# A helical minibinder against a Flavobacterium NIPSNAP protein

A phenylalanine on a helix, with arginine and lysine close by, marked the site on this NIPSNAP family protein from Flavobacterium. The surface mixed aromatic and charged side chains from helices and an adjoining strand.

Target sequence: MITCHLKYVIDPYQLEVFEDYGKRWIKIVNRLGGQHHGYFMPSEGANNIAYALFSFPSFADYENYRKAMFSKDDKECVDAFKLAEDTRCIISYERTFLSPVFE

Starting minibinder, 76 residues: GESLFMQFRREARALERELGLLDAAEEIIELAERYAERIEAARASGDNPREDAFDLDDVRQQRRSYRRLARRRRRR

Here is the predicted structure of the unmutated complex.
């Protein structure tokens, strides 16, 4: 199993747009064979940092997801990318691949 | 298809198994540079710029990590 961790630096004036972006990706990841663990929006403390976590059974499953998410025929993915591009709600991001540990 | 980032990771892990992490670091930096060049060349064709940007960012993050390891080695 592989877990993808994302740290986002967000435009604090566009937190509502980023929340919409996150809800879209939760649905997309789950549709494309992943398990999304959620988007974690700013609460107390820093007002512009968010996190997301999702998992796939293997890197091969993640690779299939990655090809599907960039398909020009997948309207949900295209619209989600366009939302972020048009609004510039995401200033930067850092992606880390993790090996999860469970009991 | 395997993404260019995953091709890079597969080759980098093979070098680590063969040479050990510290000894492999310089070769993996060079490997990352070659993969970044391949991705930038692919961007010139313009086929899938979103995917190419993701691959480039991932490869560059790995290069920075191995550069830190290589600096430790060069303190001989």
């Amino acid at each position: 199993m592989i877990t993808c961790h994302l740290k986002y630096v967000i435009d604090p004036y566009q937190l509502e747009v980023f929340e919409d972006y996150g809800k879209r990706w939760i649905k997309i990841v789950n549709r494309l064979g992943g398990q999304h663990h959620g988007y974690f929006m700013p609460s107390e403390g820093a007002n512009n940092i968010a996190y997301a976590l999702f998992s796939f059974p293997s890197f091969a499953d993640y690779e299939n997801y990655r090809k599907a998410m960039f398909s020009k025929d997948d309207k949900e993915c295209v619209d989600a990318f366009k939302l972020a591009e048009d609004t510039r709600c995401i200033i930067s991001y850092e992606r880390t691949f993790l090996s999860p540990v469970f009991e | 298809g395997e993404s260019l980032f995953m091709q890079f990771r597969r080759e980098a892990r093979a070098l680590e198994r063969e040479l050990g992490l510290l000894d492999a670091a310089e070769e993996i930096i060079e490997l990352a540079e070659r993969y970044a060049e391949r991705i930038e060349a692919a961007r010139a064709s313009g086929d899938n710029p979103r995917e190419d940007a993701f691959d480039l960012d991932d490869v560059r993050q790995q290069r920075r990590s191995y550069r830190r390891l290589a600096r430790r080695r060069r303190r001989r």

All structures and binding outcomes described here were computed, and none was measured. In each round, a script mutated the incumbent, the best design so far, and the two were compared.

## Helix 3 and the loop before it

Round 1 introduced E51D/F54L into the binder's helix 3 and came out behind in the prediction. Binder Glu51 had formed a salt bridge with target Lys67 and rested on Phe70, while binder Phe54 had lain against target Arg66, Met69, Phe70, Phe81 and Arg95. With both side chains smaller, the binder could not be placed reliably, and neither mutation could be blamed alone.

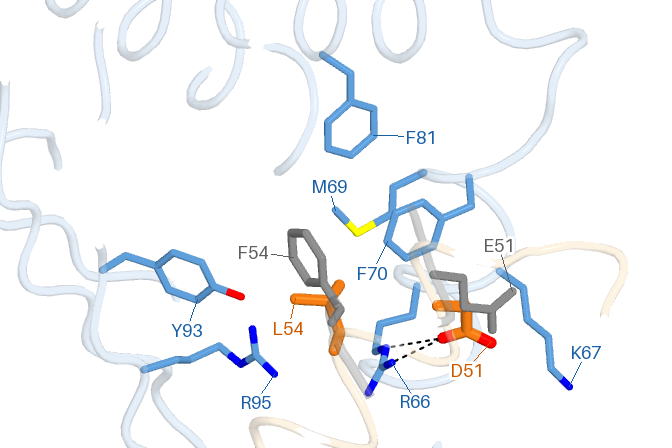
E51D/F54L near target Arg66, Lys67, Phe70 and Arg95, with old side chains gray, new ones orange and target residues blue. The close-ups each come from a single predicted structure, whose polar contacts are dashed; the description keeps to bonds found in a majority of the models.

Round 2, D47W in the preceding loop, finished about level. A backbone hydrogen bond between binder Asp47 and target Lys72 gave way to a glancing contact from tryptophan. Despite small shifts elsewhere, the large ring apparently found little surface to cover.

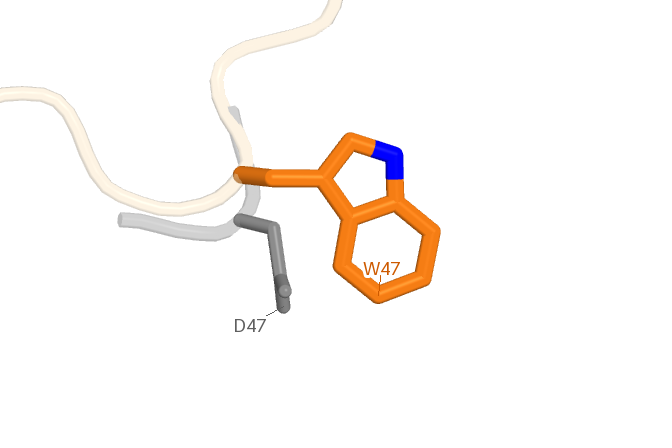
D47W, with no target residue near enough to draw.

D58E, in round 3, also left the prediction essentially unchanged. On helix 3, binder Asp58 had paired with target Arg66 and Arg95. The longer glutamate lost Arg66 but kept the Arg95 salt bridge and lay along that side chain, perhaps an even trade.

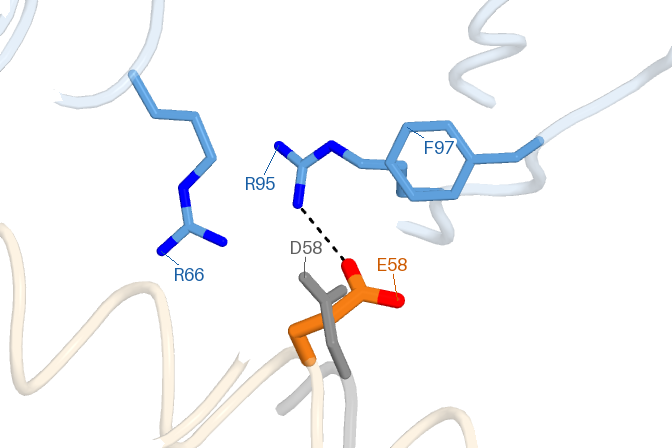
D58E beside target Arg66, Arg95 and Phe97.

Round 4 tried R50L and fell behind. Binder Arg50, on helix 3, had rested against target Phe70 and Phe81 while forming a salt bridge with Glu85. Leucine offered nonpolar surface without the reach or charge, which may explain why no dependable model of the complex emerged.

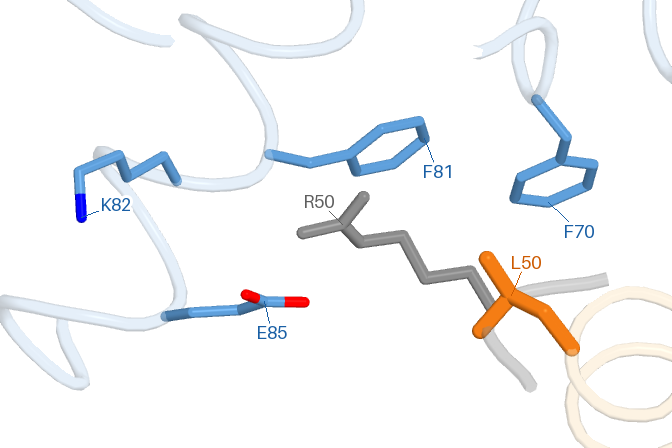
R50L among target Phe70, Phe81, Lys82 and Glu85.

In round 5, F54M came out ahead in the prediction and became the incumbent. Binder Met54 kept the ring's contacts with target Arg66, Met69, Phe70 and Arg95, but not Phe81. On helix 1, binder Met6 now reached target Tyr62, and binder Arg13 reached target Phe59. A flexible, unbranched side chain may have let both helices settle more comfortably.

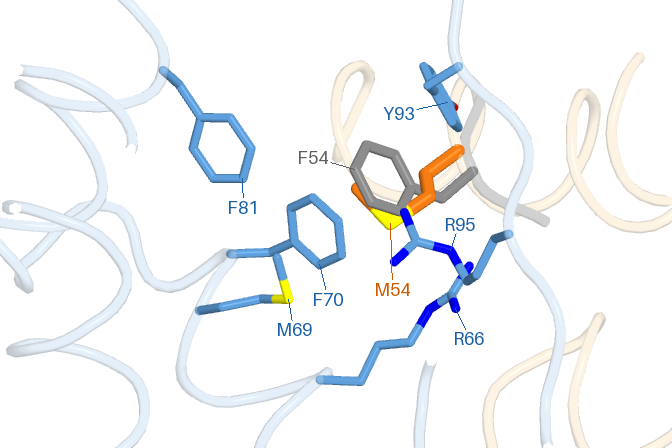
F54M amid target Arg66, Met69, Phe70, Phe81 and Arg95.

## Helix 1 and the loop near Phe70

R13K moved ahead in round 6 and was carried forward. At this helix 1 position, the binder's lysine touched target Phe59 just as arginine had, and bore the same charge. The contacts did not explain the gain.

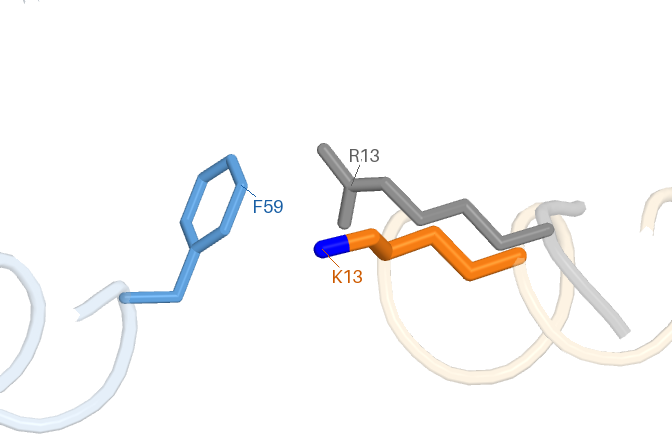
R13K next to target Phe59.

Round 7's N48I trailed the incumbent. In the loop, binder Asn48 had made a hydrogen bond to the backbone of target Phe70. Isoleucine, whose side chain cannot form one, made no lasting contact, and the bond between binder Asp47 and target Lys72 also disappeared. The amide had probably helped hold the loop against the target.

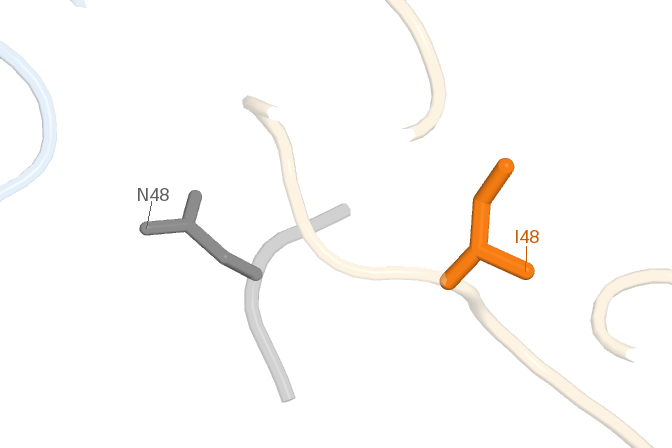
N48I, with the old binder laid onto the new pose and no target residue near enough to draw.

With M6F, round 8 came out ahead and supplied the next incumbent. Binder Met6 had lain against target Phe59, Tyr62 and Glu63, and phenylalanine preserved those contacts while extending to Arg66. A flat ring plausibly suited this patch, since it can nestle against both aromatic neighbours and an arginine.

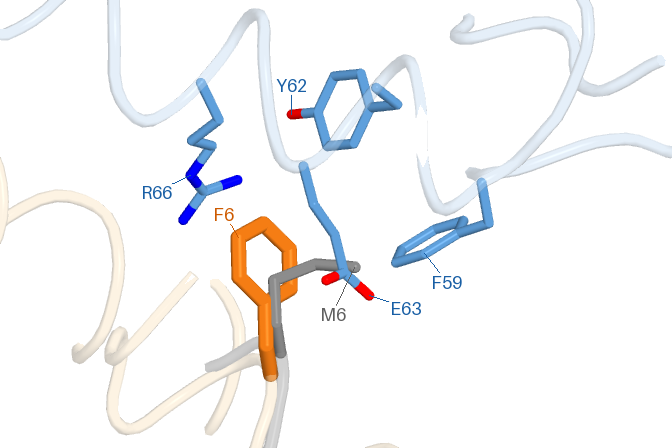
M6F against target Phe59, Tyr62, Glu63 and Arg66.

## The surface around Arg66 and Arg95

Round 9 tested E51D alone, and it came out behind in the prediction. In the incumbent, binder Glu51 rested on target Phe70 without its earlier salt bridge. Aspartate kept the Phe70 contact, and binder Arg10 even gained a salt bridge to target Glu63. The contacts left the loss unexplained, although aspartate generally supports a helix less well than glutamate.

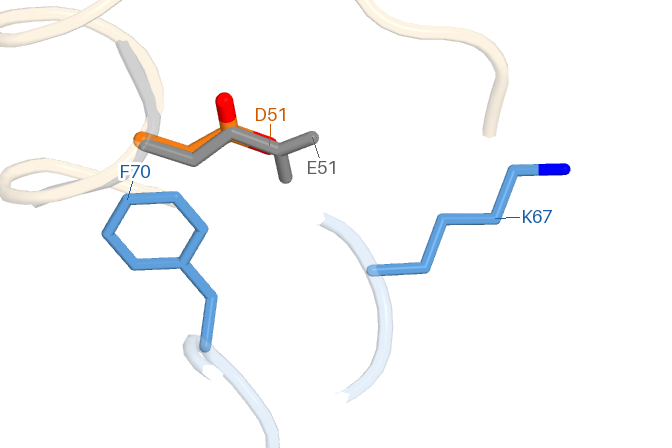
E51D near target Lys67 and Phe70.

D58Y put round 10 far behind. Binder Asp58's salt bridges to target Arg66 and Arg95 vanished, and tyrosine leaned on target Phe97 instead. Binder Phe5 gained contacts with target Phe59, Tyr62 and Arg66, but binder Asp57 and Gln61 each lost a contact with target Tyr93. Since glutamate had been tolerated, the missing negative charge was a likely cause, perhaps compounded by the ring's bulk.

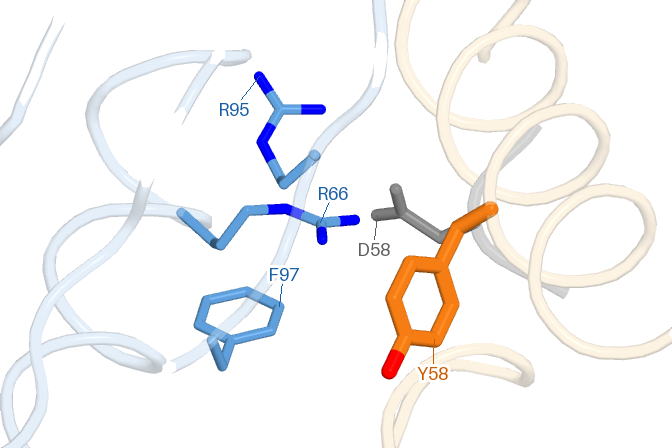
D58Y beside target Arg66, Arg95 and Phe97.

Round 11 combined D47E/M54Q and also lost ground. In the binder's loop, Glu47 retained the backbone hydrogen bond to target Lys72. Binder Gln54 still touched target Phe70 and formed a hydrogen bond with Arg95, but gave up methionine's packing against Arg66, Met69 and Arg95. A polar amide in this hollow was the likelier culprit, though it was never tested alone.

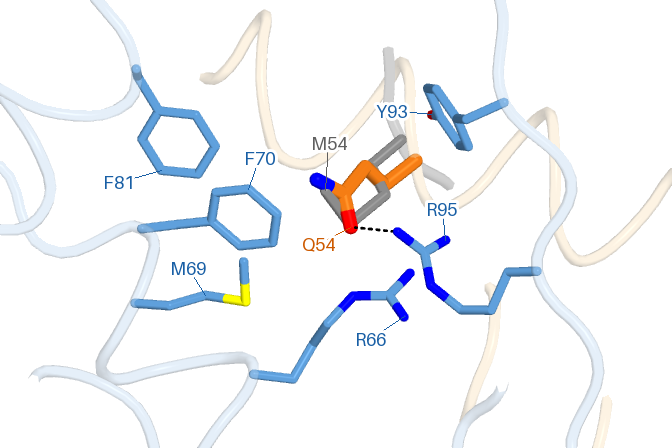
M54Q amid target Arg66, Met69, Phe70 and Arg95.

The prediction placed F6W behind in round 12. Tryptophan at binder position 6 held on to target Phe59 and Glu63 but lost Tyr62 and Arg66, and binder Arg9 came away from target Phe59. The double ring seemed too large to sit where phenylalanine had.

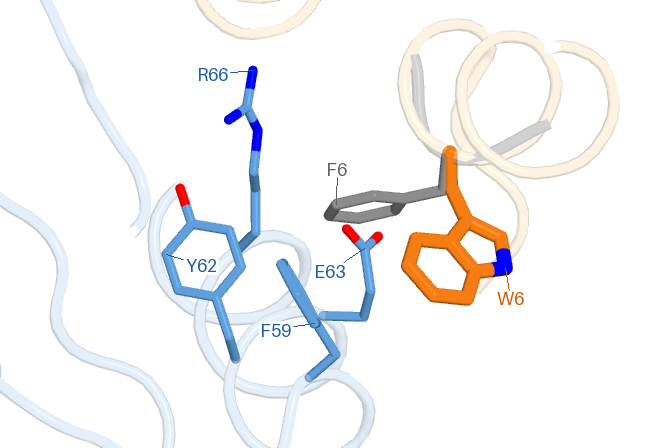
F6W against target Phe59, Tyr62, Glu63 and Arg66.

Round 13, D55E, came out behind as well. Binder Asp55, on helix 3, had formed a salt bridge with target Arg66, whereas glutamate only grazed it. The charge was unchanged, so the extra methylene presumably carried the carboxylate out of position.

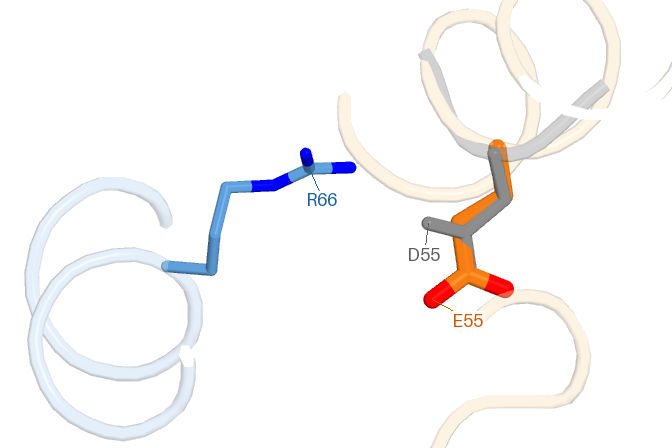
D55E next to target Arg66.

## The strand edge and the flanks of the site

In round 14, R9H/D57N pulled ahead, and both mutations entered the incumbent. Histidine at binder position 9 lay against target Phe59, as arginine had. On helix 3, binder Asn57 kept aspartate's packing against target Tyr93, but its hydrogen bond now went to that residue's backbone, which binder Gln61 released. Binder Asp58 and Gln61 settled against target Arg95, and binder Gly1 gained a backbone hydrogen bond with target Lys67. An amide can both donate and accept hydrogen bonds, which may suit a strand edge, but the two mutations' contributions could not be separated.

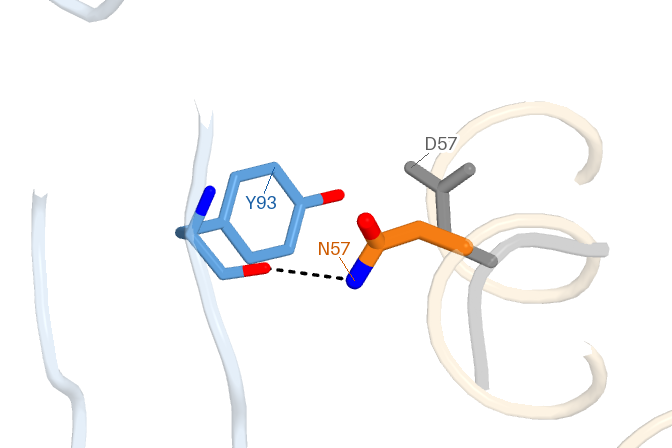
D57N beside target Tyr93.

Round 15 paired F6M/R50V and dropped far behind in the prediction. Returning binder position 6 to methionine forfeited the contact with target Arg66. Binder Val50 still touched target Phe70 and Phe81 but could not replace the salt bridge to Glu85, and new contacts from binder Met54 to target Phe81 and Tyr93 did not compensate. Rounds 4 and 8 suggested that both mutations contributed, in unknown shares.

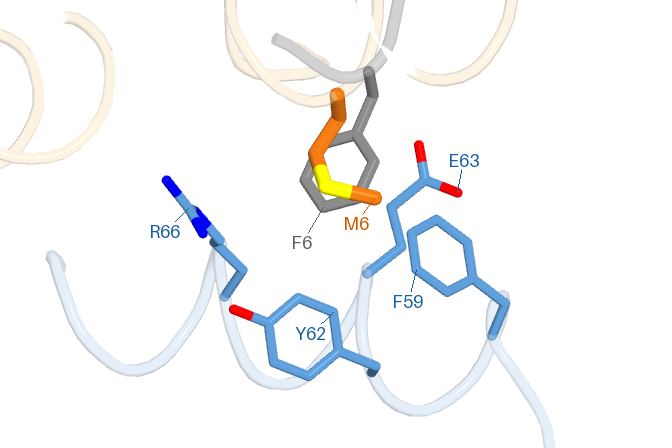
F6M against target Phe59, Tyr62, Glu63 and Arg66.

G1E, in round 16, came out roughly even and was not kept. The binder's first residue bonded to target Lys67 through its backbone both before and after, so the side chain probably mattered little.

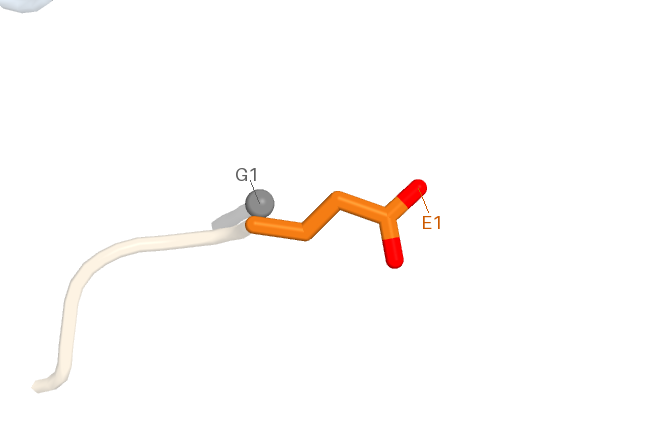
G1E, with no target residue near enough to draw.

## The interface as a whole

The best design was the incumbent from round 14, carrying M6F/R9H/R13K/F54M/D57N. It came out far ahead of the start in the prediction, with a confidently modelled interface.

Final sequence: GESLFFQFHREAKALERELGLLDAAEEIIELAERYAERIEAARASGDNPREDAMDLNDVRQQRRSYRRLARRRRRR

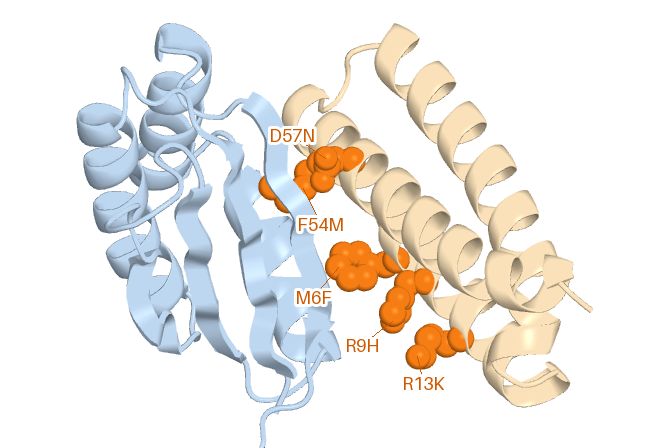
The final complex, with the target pale blue, the binder pale orange and side chains that differ from the start as orange spheres.

The predictions favored nonpolar side chains of the right shape at binder positions 6 and 54. Against target Phe59, Tyr62, Glu63 and Arg66, phenylalanine at 6 did better than methionine or tryptophan. Between target Arg66, Met69, Phe70 and Arg95, methionine at 54 did better than phenylalanine, while leucine and glutamine appeared only in losing pairs.

Around these, the predictions favored charges with suitable reach. Binder Arg50 spanned target Phe70, Phe81 and Glu85, and binder Glu51 lay by target Phe70 and Lys67. Facing the target's arginines, the binder did best with aspartate at 55 and either acid at 58. At the margins, binder Asn48 and Lys13 were preferred, although neither made a clear contact in the final model, and His9 and Asn57 were favored as a pair. Binder positions 1 and 47 seemed tolerant.

The changes that the predictions argued against were replacing the polar side chains at binder positions 48, 50 or 58 with hydrophobic ones, enlarging the ring at 6, shortening the acid at 51 and lengthening the one at 55.